# Mutating an antibody Fv against an anti-anti-sigma factor

The target is an anti-anti-sigma factor from Actinoplanes philippinensis.

Target sequence: MAGELDLDTAPQLQQEISRVLRQPGVRGIQVDLAEVTFCDSSGIAVLDAGFGEAARNDITLRVVRVPAMIATILQVVGLLQPLTRPAS

Starting Fv, numbered sequentially along each chain: VH: DVQLQESGPSLVKPSQTLSLTCSVTGDSITRRAWSWIRKFPGNRLEYMGYVSKYGITSYNPSLKSRISITRDTSKNQYYLDLNSVTTEDTATYYCANGRLNYWGQGTLVTVSA VL: DIVLTQSPATLSVTPGNSVSLSCRASQSVSDILHWYQQKSHESPRLLIKYADELESGIPSRFSGSGSGTDFTLSINSVETEDFGMYFCQQSYSYPDTFGGGTKLEIK

Structure prediction before any mutation:
Amino acid sequence: MAGELDLDTAPQLQQEISRVLRQPGVRGIQVDLAEVTFCDSSGIAVLDAGFGEAARNDITLRVVRVPAMIATILQVVGLLQPLTRPAS
Amino acid sequence: DVQLQESGPSLVKPSQTLSLTCSVTGDSITRRAWSWIRKFPGNRLEYMGYVSKYGITSYNPSLKSRISITRDTSKNQYYLDLNSVTTEDTATYYCANGRLNYWGQGTLVTVSA
Amino acid sequence: DIVLTQSPATLSVTPGNSVSLSCRASQSVSDILHWYQQKSHESPRLLIKYADELESGIPSRFSGSGSGTDFTLSINSVETEDFGMYFCQQSYSYPDTFGGGTKLEIK
Repeated sequence: MAGELDLDTAPQLQQEISRVLRQPGVRGIQVDLAEVTFCDSSGIAVLDAGFGEAARNDITLRVVRVPAMIATILQVVGLLQPLTRPAS
Repeated sequence: DVQLQESGPSLVKPSQTLSLTCSVTGDSITRRAWSWIRKFPGNRLEYMGYVSKYGITSYNPSLKSRISITRDTSKNQYYLDLNSVTTEDTATYYCANGRLNYWGQGTLVTVSA
Repeated sequence: DIVLTQSPATLSVTPGNSVSLSCRASQSVSDILHWYQQKSHESPRLLIKYADELESGIPSRFSGSGSGTDFTLSINSVETEDFGMYFCQQSYSYPDTFGGGTKLEIK
């Protein structure tokens, strides 16, 4: 994922997460945020929605390579710990 | 395979806590997410919340100050607590897995003075 | 919350005929829309997941279609065991929501 995660780009991420988790044999999904430069409330909502869909399908969803600004936003909204938890 | 069975009281007084148990057989509750859903009189269904296989909970915002979902892995059970009930909480309560393809039989809980 | 509107509220059909049930979402839910059957005194039963994927063990006379806001459940050659309530459910946007249901009854 690169660039901005906002109202215009968030739906594509959500669709991709849903597509991947439905594939046979998937046990985990990693969302690489290294090149994300901006994340607004739409981006947060998609990460939360993807986390929930994966959880209800018994799949671990994590974010990796999280830029410091994004990590701060995730911490403020309470999503950092759940989304960065190690896969088991 | 996986079977779910709700248990608990059928009558609860207003202002009390509604407490239900879901007993799961055929799989360990640590391998799946588990949900609570209720159906009001008039056929309206409401998704109440879930607990993930790692014990992380998520609740419907309309209920989040009143709802608690917990589990006891040694008994292979998970629980619903709904605080401060009113007559509007009268419904049939179902337990189900996260994917909603396994459901319990449902239990009617009436909230009445 | 995303509102799912099912129509018609009641559908009367003679066994052997085919029917279609509608579910409309107040905003796009992509294809993350599921269909359930609930007969009298039974629990809901998942029929179709992700708009068009038939759940294991469900007869092939059931099928689903649609994406975005408009979804259809079709039953080809209705059998007497198919009468009951049908609900759509979205899990695209939290919280999950259900439609108000369509009652399928014998004509």

All structures and effects on binding described here are computed, not measured.

## Heavy Ala33Val with light Ser91Arg and Asp96Tyr

Introducing these mutations greatly lowers predicted affinity, so the starting Fv remains the working design. There, the backbone of heavy Ala33 hydrogen-bonds to target Asp58, while light Asp96 forms a salt bridge with target Arg56 and light Ser91 grazes it. The mutant cannot be placed reliably on the target. All three replacements are larger and one brings positive charge near an arginine, so crowding and repulsion are plausible causes.

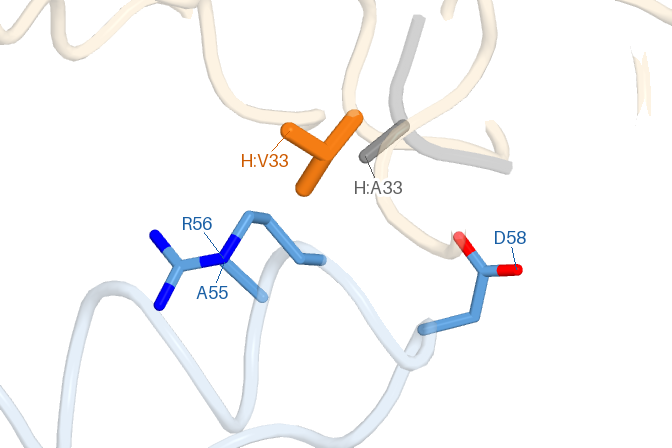
Heavy Ala33Val, with the old side chain in gray, the new in orange, and target Ala55, Arg56 and Asp58 in blue. Throughout, dashed lines are the polar contacts of just the one model drawn; the text follows the consensus of the predictions, so the two can differ.

## Heavy Tyr50Leu and Ile56Phe

If this pair goes ahead, the working design is expected to remain the better binder. Heavy Tyr50 rests against target Ala55 and Arg56, whereas leucine reaches only Arg56. Heavy Phe56 keeps isoleucine's contact with target Phe51 and adds Pro82 and Arg85, but nearby heavy Tyr54 loses its hold on target Arg85 and Ser88. The new ring may gain contacts at its neighbor's expense.

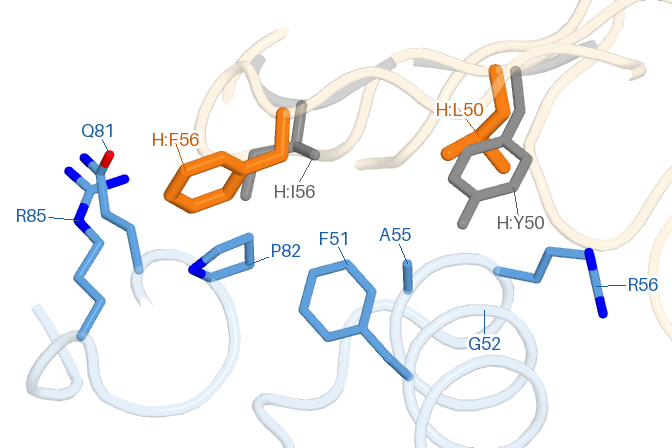
Heavy Tyr50Leu and Ile56Phe beside target Phe51, Ala55, Arg56, Pro82 and Arg85.

## Heavy Lys53Arg with light Ile32Glu and Tyr92Asn

Compared with the working design, this mutant is predicted to have reduced affinity. Heavy Arg53 preserves lysine's hydrogen bond to the backbone of target Asp58. Light Glu32 gains a bond to target Ser18 but sits near the like charge of target Glu53, and light Asn92 largely gives up tyrosine's contact with target Gln14. Elsewhere, bonds to target Glu53 and Ser88 disappear, and new contacts with target Arg56 apparently fail to compensate.

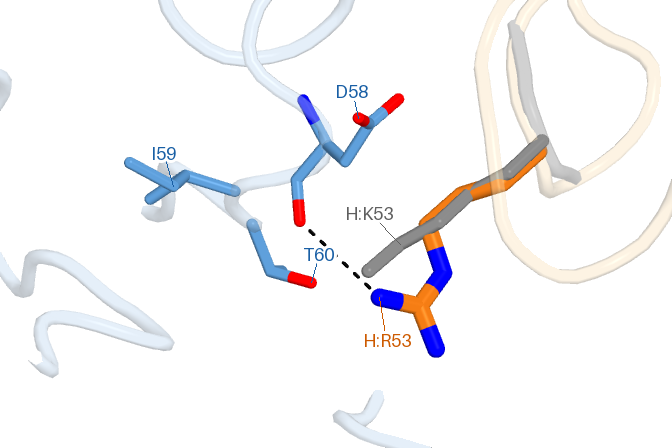
Heavy Lys53Arg beside target Asp58, Ile59 and Thr60.

## Heavy Arg99Gln with light Asp31Ser and Asp96Glu

After these mutations, the modelled Fv holds the target far more loosely than the working design does. Heavy Arg99 originally bonds to target Asn57 and, backbone to backbone, to Arg56. Light Asp31 and Asp96 form salt bridges with target Arg22 and Arg56, respectively. Serine removes the charge from the first bridge and glutamate could distort the second, but the mutant's geometry is too uncertain to check.

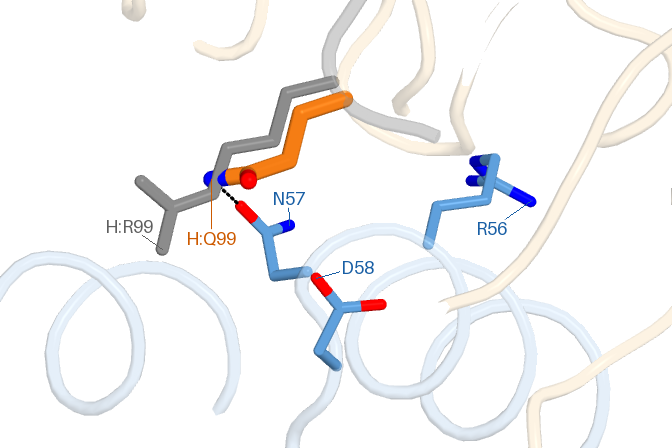
Heavy Arg99Gln with target Arg56, Asn57 and Asp58.

## Heavy Arg32Asn with light Asp31Glu and Tyr50Gln

Introducing this set sharply lowers computed affinity and leaves no dependable binding arrangement. In the working design, heavy Arg32 lies against target Asp58, while light Tyr50 lies against target Arg22 and hydrogen-bonds to Glu53. Aromatic rings make good partners for arginine, so removing the ring while lengthening light Asp31, the arginine's charge partner, may disrupt this patch.

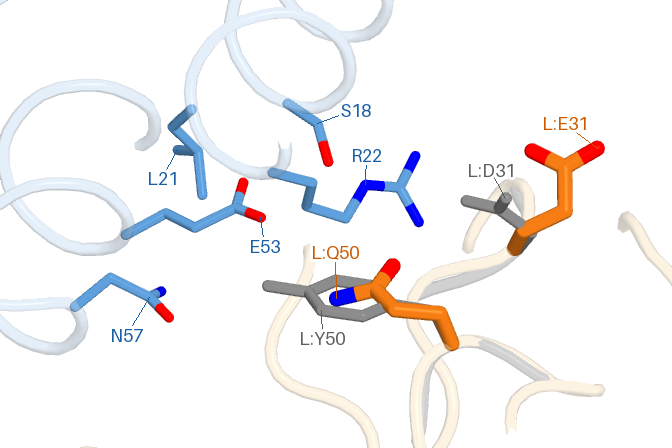
Light Tyr50Gln and Asp31Glu, overlaid on the working design's pose, near target Ser18, Arg22 and Glu53.

## Heavy Arg32Ser and Gly98Asn

If these mutations are made, the working design is predicted to be the better binder by far. Serine probably cannot reach target Asp58 as heavy Arg32 does. Heavy Gly98 only brushes target Arg56, but glycine can matter by leaving space or permitting an unusual backbone bend. Without a trustworthy model of the mutant, both explanations remain conjecture.

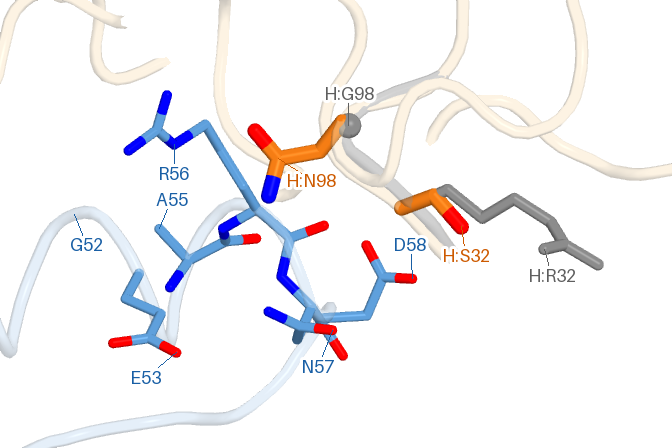
Heavy Gly98Asn and Arg32Ser, overlaid on the working design's pose, near target Arg56, Asn57 and Asp58.

## Heavy Gly98Phe with light Tyr50Asn

Relative to the working design, this pair is predicted to reduce affinity severely. Phenylalanine puts a bulky ring where heavy Gly98 approaches target Arg56, and asparagine seems too short to span target Arg22 and Glu53 as light Tyr50 does. The new contacts cannot be established, and either mutation could be responsible.

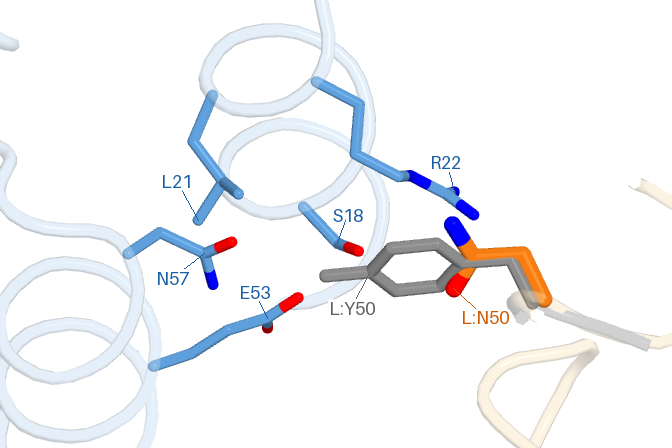
Light Tyr50Asn, overlaid on the working design's pose, near target Arg22, Glu53 and Asn57.

## Light Tyr50Thr and Tyr92Arg

After both tyrosines are replaced, the Fv is expected to hold the target more loosely than the working design does. Light Thr50 scarcely reaches target Arg22 and makes no bond to Glu53. Light Arg92 still lies against target Gln14, but the backbone hydrogen bond is gone. The heavy chain also loses bonds to target Ser88 and Asn57, suggesting that the disturbance spreads across the interface.

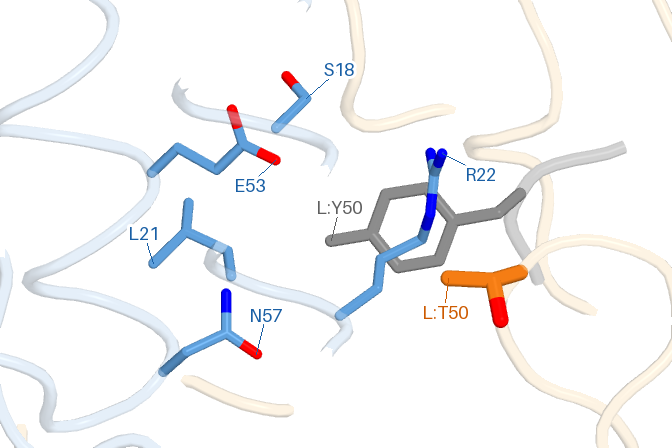
Light Tyr50Thr with target Leu21, Arg22 and Glu53.

## Heavy Tyr54Trp with light Tyr50Arg and Ser91Tyr

Introducing these residues greatly lowers predicted affinity, and no convincing complex emerges. Heavy Tyr54 hydrogen-bonds to target Thr60 and Ser88, and tryptophan lacks its hydroxyl. Light Arg50 would bring positive charge toward target Arg22, while light Tyr91 might crowd target Arg56. These possible costs cannot be separated.

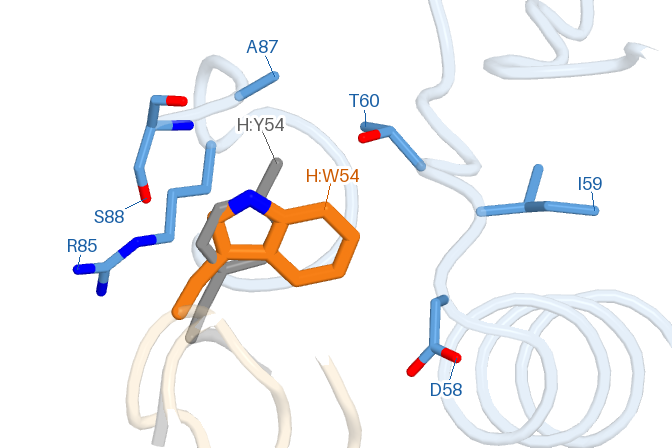
Heavy Tyr54Trp beside target Thr60, Arg85 and Ser88.

## Heavy Ile56Phe and Arg99Tyr

If these mutations go ahead, the working design is expected to remain much the stronger binder. Heavy Ile56 originally contacts target Phe51, and heavy Arg99 engages target Arg56 and Asn57. A rigid tyrosine may fit poorly where flexible arginine lies, although the mutant's placement is unresolved. Heavy Ile56Phe also appears in an earlier weakened mutant and may share the blame.

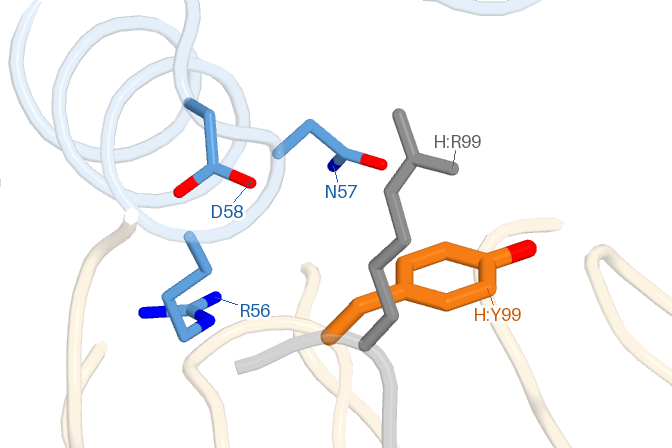
Heavy Arg99Tyr with target Arg56, Asn57 and Asp58.

## Heavy Tyr54Glu and Arg99Lys with light Asp96Leu

Compared with the working design, this combination is predicted to enhance affinity, and all three mutations are carried forward. Heavy Glu54 gives up target Ser88 but keeps the bond to Thr60 and the contact with Arg85, whose charge it complements. Heavy Lys99 retains the backbone bond to target Arg56 and lies against Asn57 without bonding to it.

Light Leu96 trades the salt bridge with target Arg56 for packing, and light Ile32 now rests against target Glu53. Arginine offers a hydrocarbon stem as well as a charge, which may explain why leucine suits it. The salt bridge is dispensable in this setting, though no single mutation can take credit for the gain.

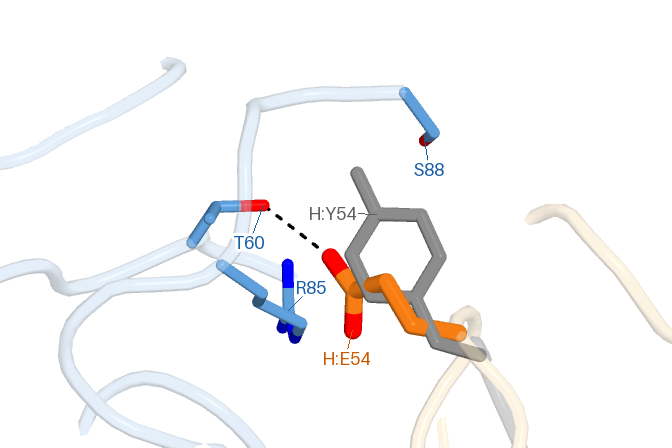
Heavy Tyr54Glu beside target Thr60, Arg85 and Ser88.

## Heavy Tyr50Phe, Ser52Lys and Glu54Asp

After these mutations, the Fv is predicted to hold the target far more loosely than the new working design does. Heavy Phe50 preserves packing with target Ala55 and Arg56, and heavy Lys52 lies against Phe51 and Ala55, where serine only grazes the latter. Light Glu53 even gains a salt bridge with target Arg22.

However, heavy Asp54, a methylene shorter than glutamate, loses target Thr60 and Arg85, suggesting that charge without reach is insufficient. Heavy Ile56 also leaves target Phe51, and light Tyr50 loses a bond it makes to target Asn57 in the working design.

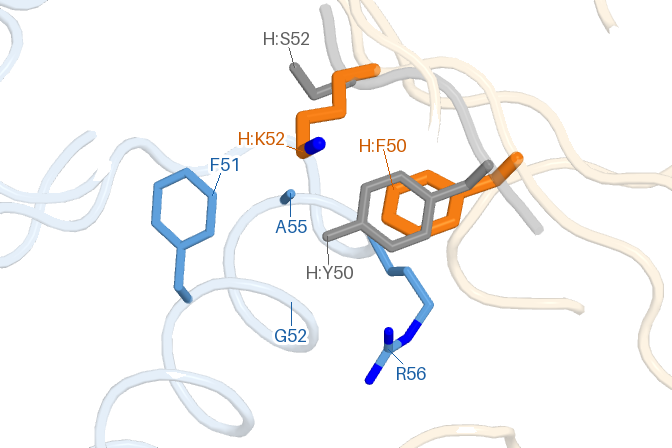
Heavy Tyr50Phe and Ser52Lys with target Phe51, Ala55 and Arg56.

## Heavy Arg31Lys with light Tyr50Ala and Glu53Ile

Introducing this trio lowers computed affinity, so it is set aside. Heavy position 31 and light position 53 make only glancing contacts, before and after. Light Ala50 still contacts target Arg22 but cannot reproduce tyrosine's hydrogen bonds to target Glu53 and Asn57, and light Ile32 loses its packing. The missing tyrosine is the likeliest cause.

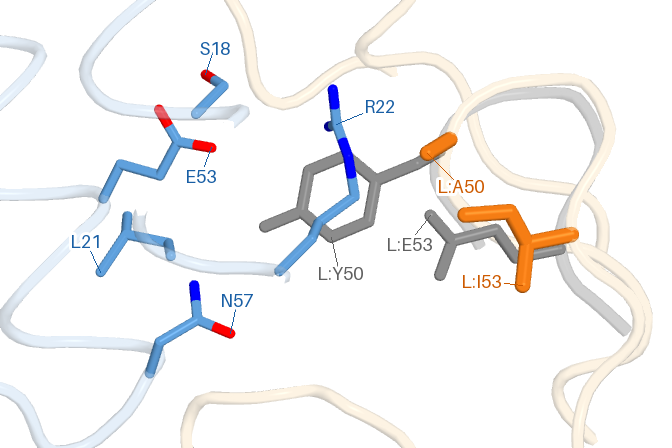
Light Tyr50Ala and Glu53Ile near target Arg22, Glu53 and Asn57.

## Light Ser93Arg and Tyr94Phe

If this pair goes ahead, the working design is predicted to be outperformed, so both mutations are carried forward. Neither original residue contacts the target consistently. The longer light Arg93 hydrogen-bonds to target Gln14, while light Phe94 just brushes target Arg56. The added bond, gained without sacrificing an existing contact, plausibly helps, although neither mutation is tested alone.

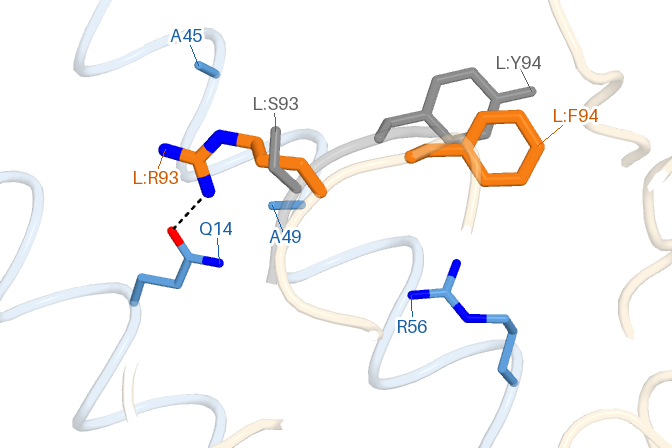
Light Ser93Arg and Tyr94Phe with target Gln14, Ala45, Ala49 and Arg56.

## Heavy Glu54Arg and Gly98Tyr with light Tyr50Asp

After these mutations, the modelled Fv holds the target far more loosely than the working design does, and they are discarded. Heavy Arg54 reverses the charge beside target Arg85, heavy Tyr98 adds bulk near target Arg56, and light Asp50 replaces a hydrogen-bond donor with an acid near target Glu53. Each could be harmful, but no reliable structure is available to distinguish them.

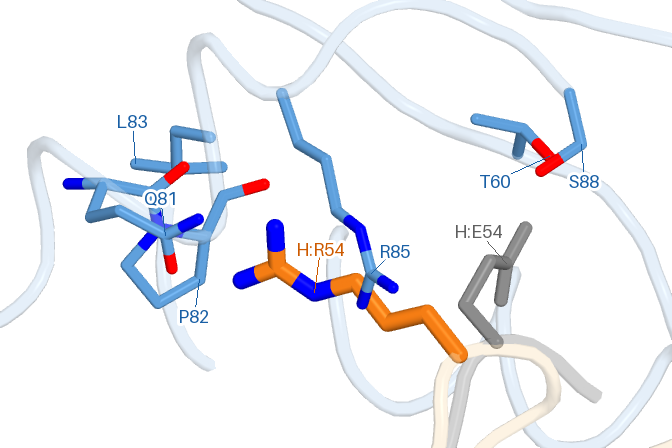
Heavy Glu54Arg, overlaid on the working design's pose, near target Thr60, Arg85 and Ser88.

## The resulting design

The best design carries heavy Tyr54Glu and Arg99Lys with light Ser93Arg, Tyr94Phe and Asp96Leu. It is predicted to bind far better than the starting Fv, through a confidently modelled interface.

Final sequence: VH: DVQLQESGPSLVKPSQTLSLTCSVTGDSITRRAWSWIRKFPGNRLEYMGYVSKEGITSYNPSLKSRISITRDTSKNQYYLDLNSVTTEDTATYYCANGKLNYWGQGTLVTVSA VL: DIVLTQSPATLSVTPGNSVSLSCRASQSVSDILHWYQQKSHESPRLLIKYADELESGIPSRFSGSGSGTDFTLSINSVETEDFGMYFCQQSYRFPLTFGGGTKLEIK

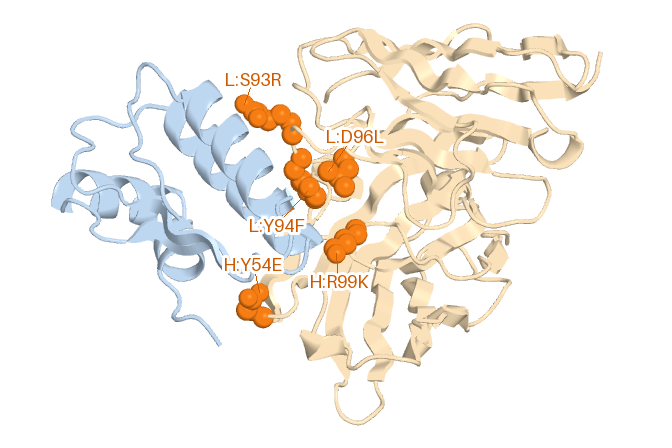
The whole final complex, with the target in pale blue, the Fv in pale orange and the side chains that differ from the start as orange spheres.

## What this target wants from a binder

The predictions favor a heavy chain that grips the target from Phe51 to Thr60. Heavy Ala33 and Lys99 supply backbone hydrogen bonds, the long, basic heavy Arg32 and Lys53 meet target Asp58, and aromatic heavy Tyr50 and aliphatic Ile56 cover the target helix. At heavy position 54, they favor a polar side chain long enough to reach target Thr60 and Arg85, such as glutamate.

On the light chain, they favor acidic Asp31 opposite target Arg22 and a tyrosine at position 50, which both packs and hydrogen-bonds. Nonpolar light Ile32 and Leu96 lie against target Glu53 and Arg56, while light Tyr92 and Arg93 bond to target Gln14.

Every mutant that replaces light Tyr50, heavy Gly98 or heavy Arg32 has weaker predicted binding. The predictions also discourage bulk at light position 91, a shortened acid at heavy position 54, and like charges beside target Arg22, Glu53 or Arg85. Because the mutations always come in groups, each of these preferences remains an inference.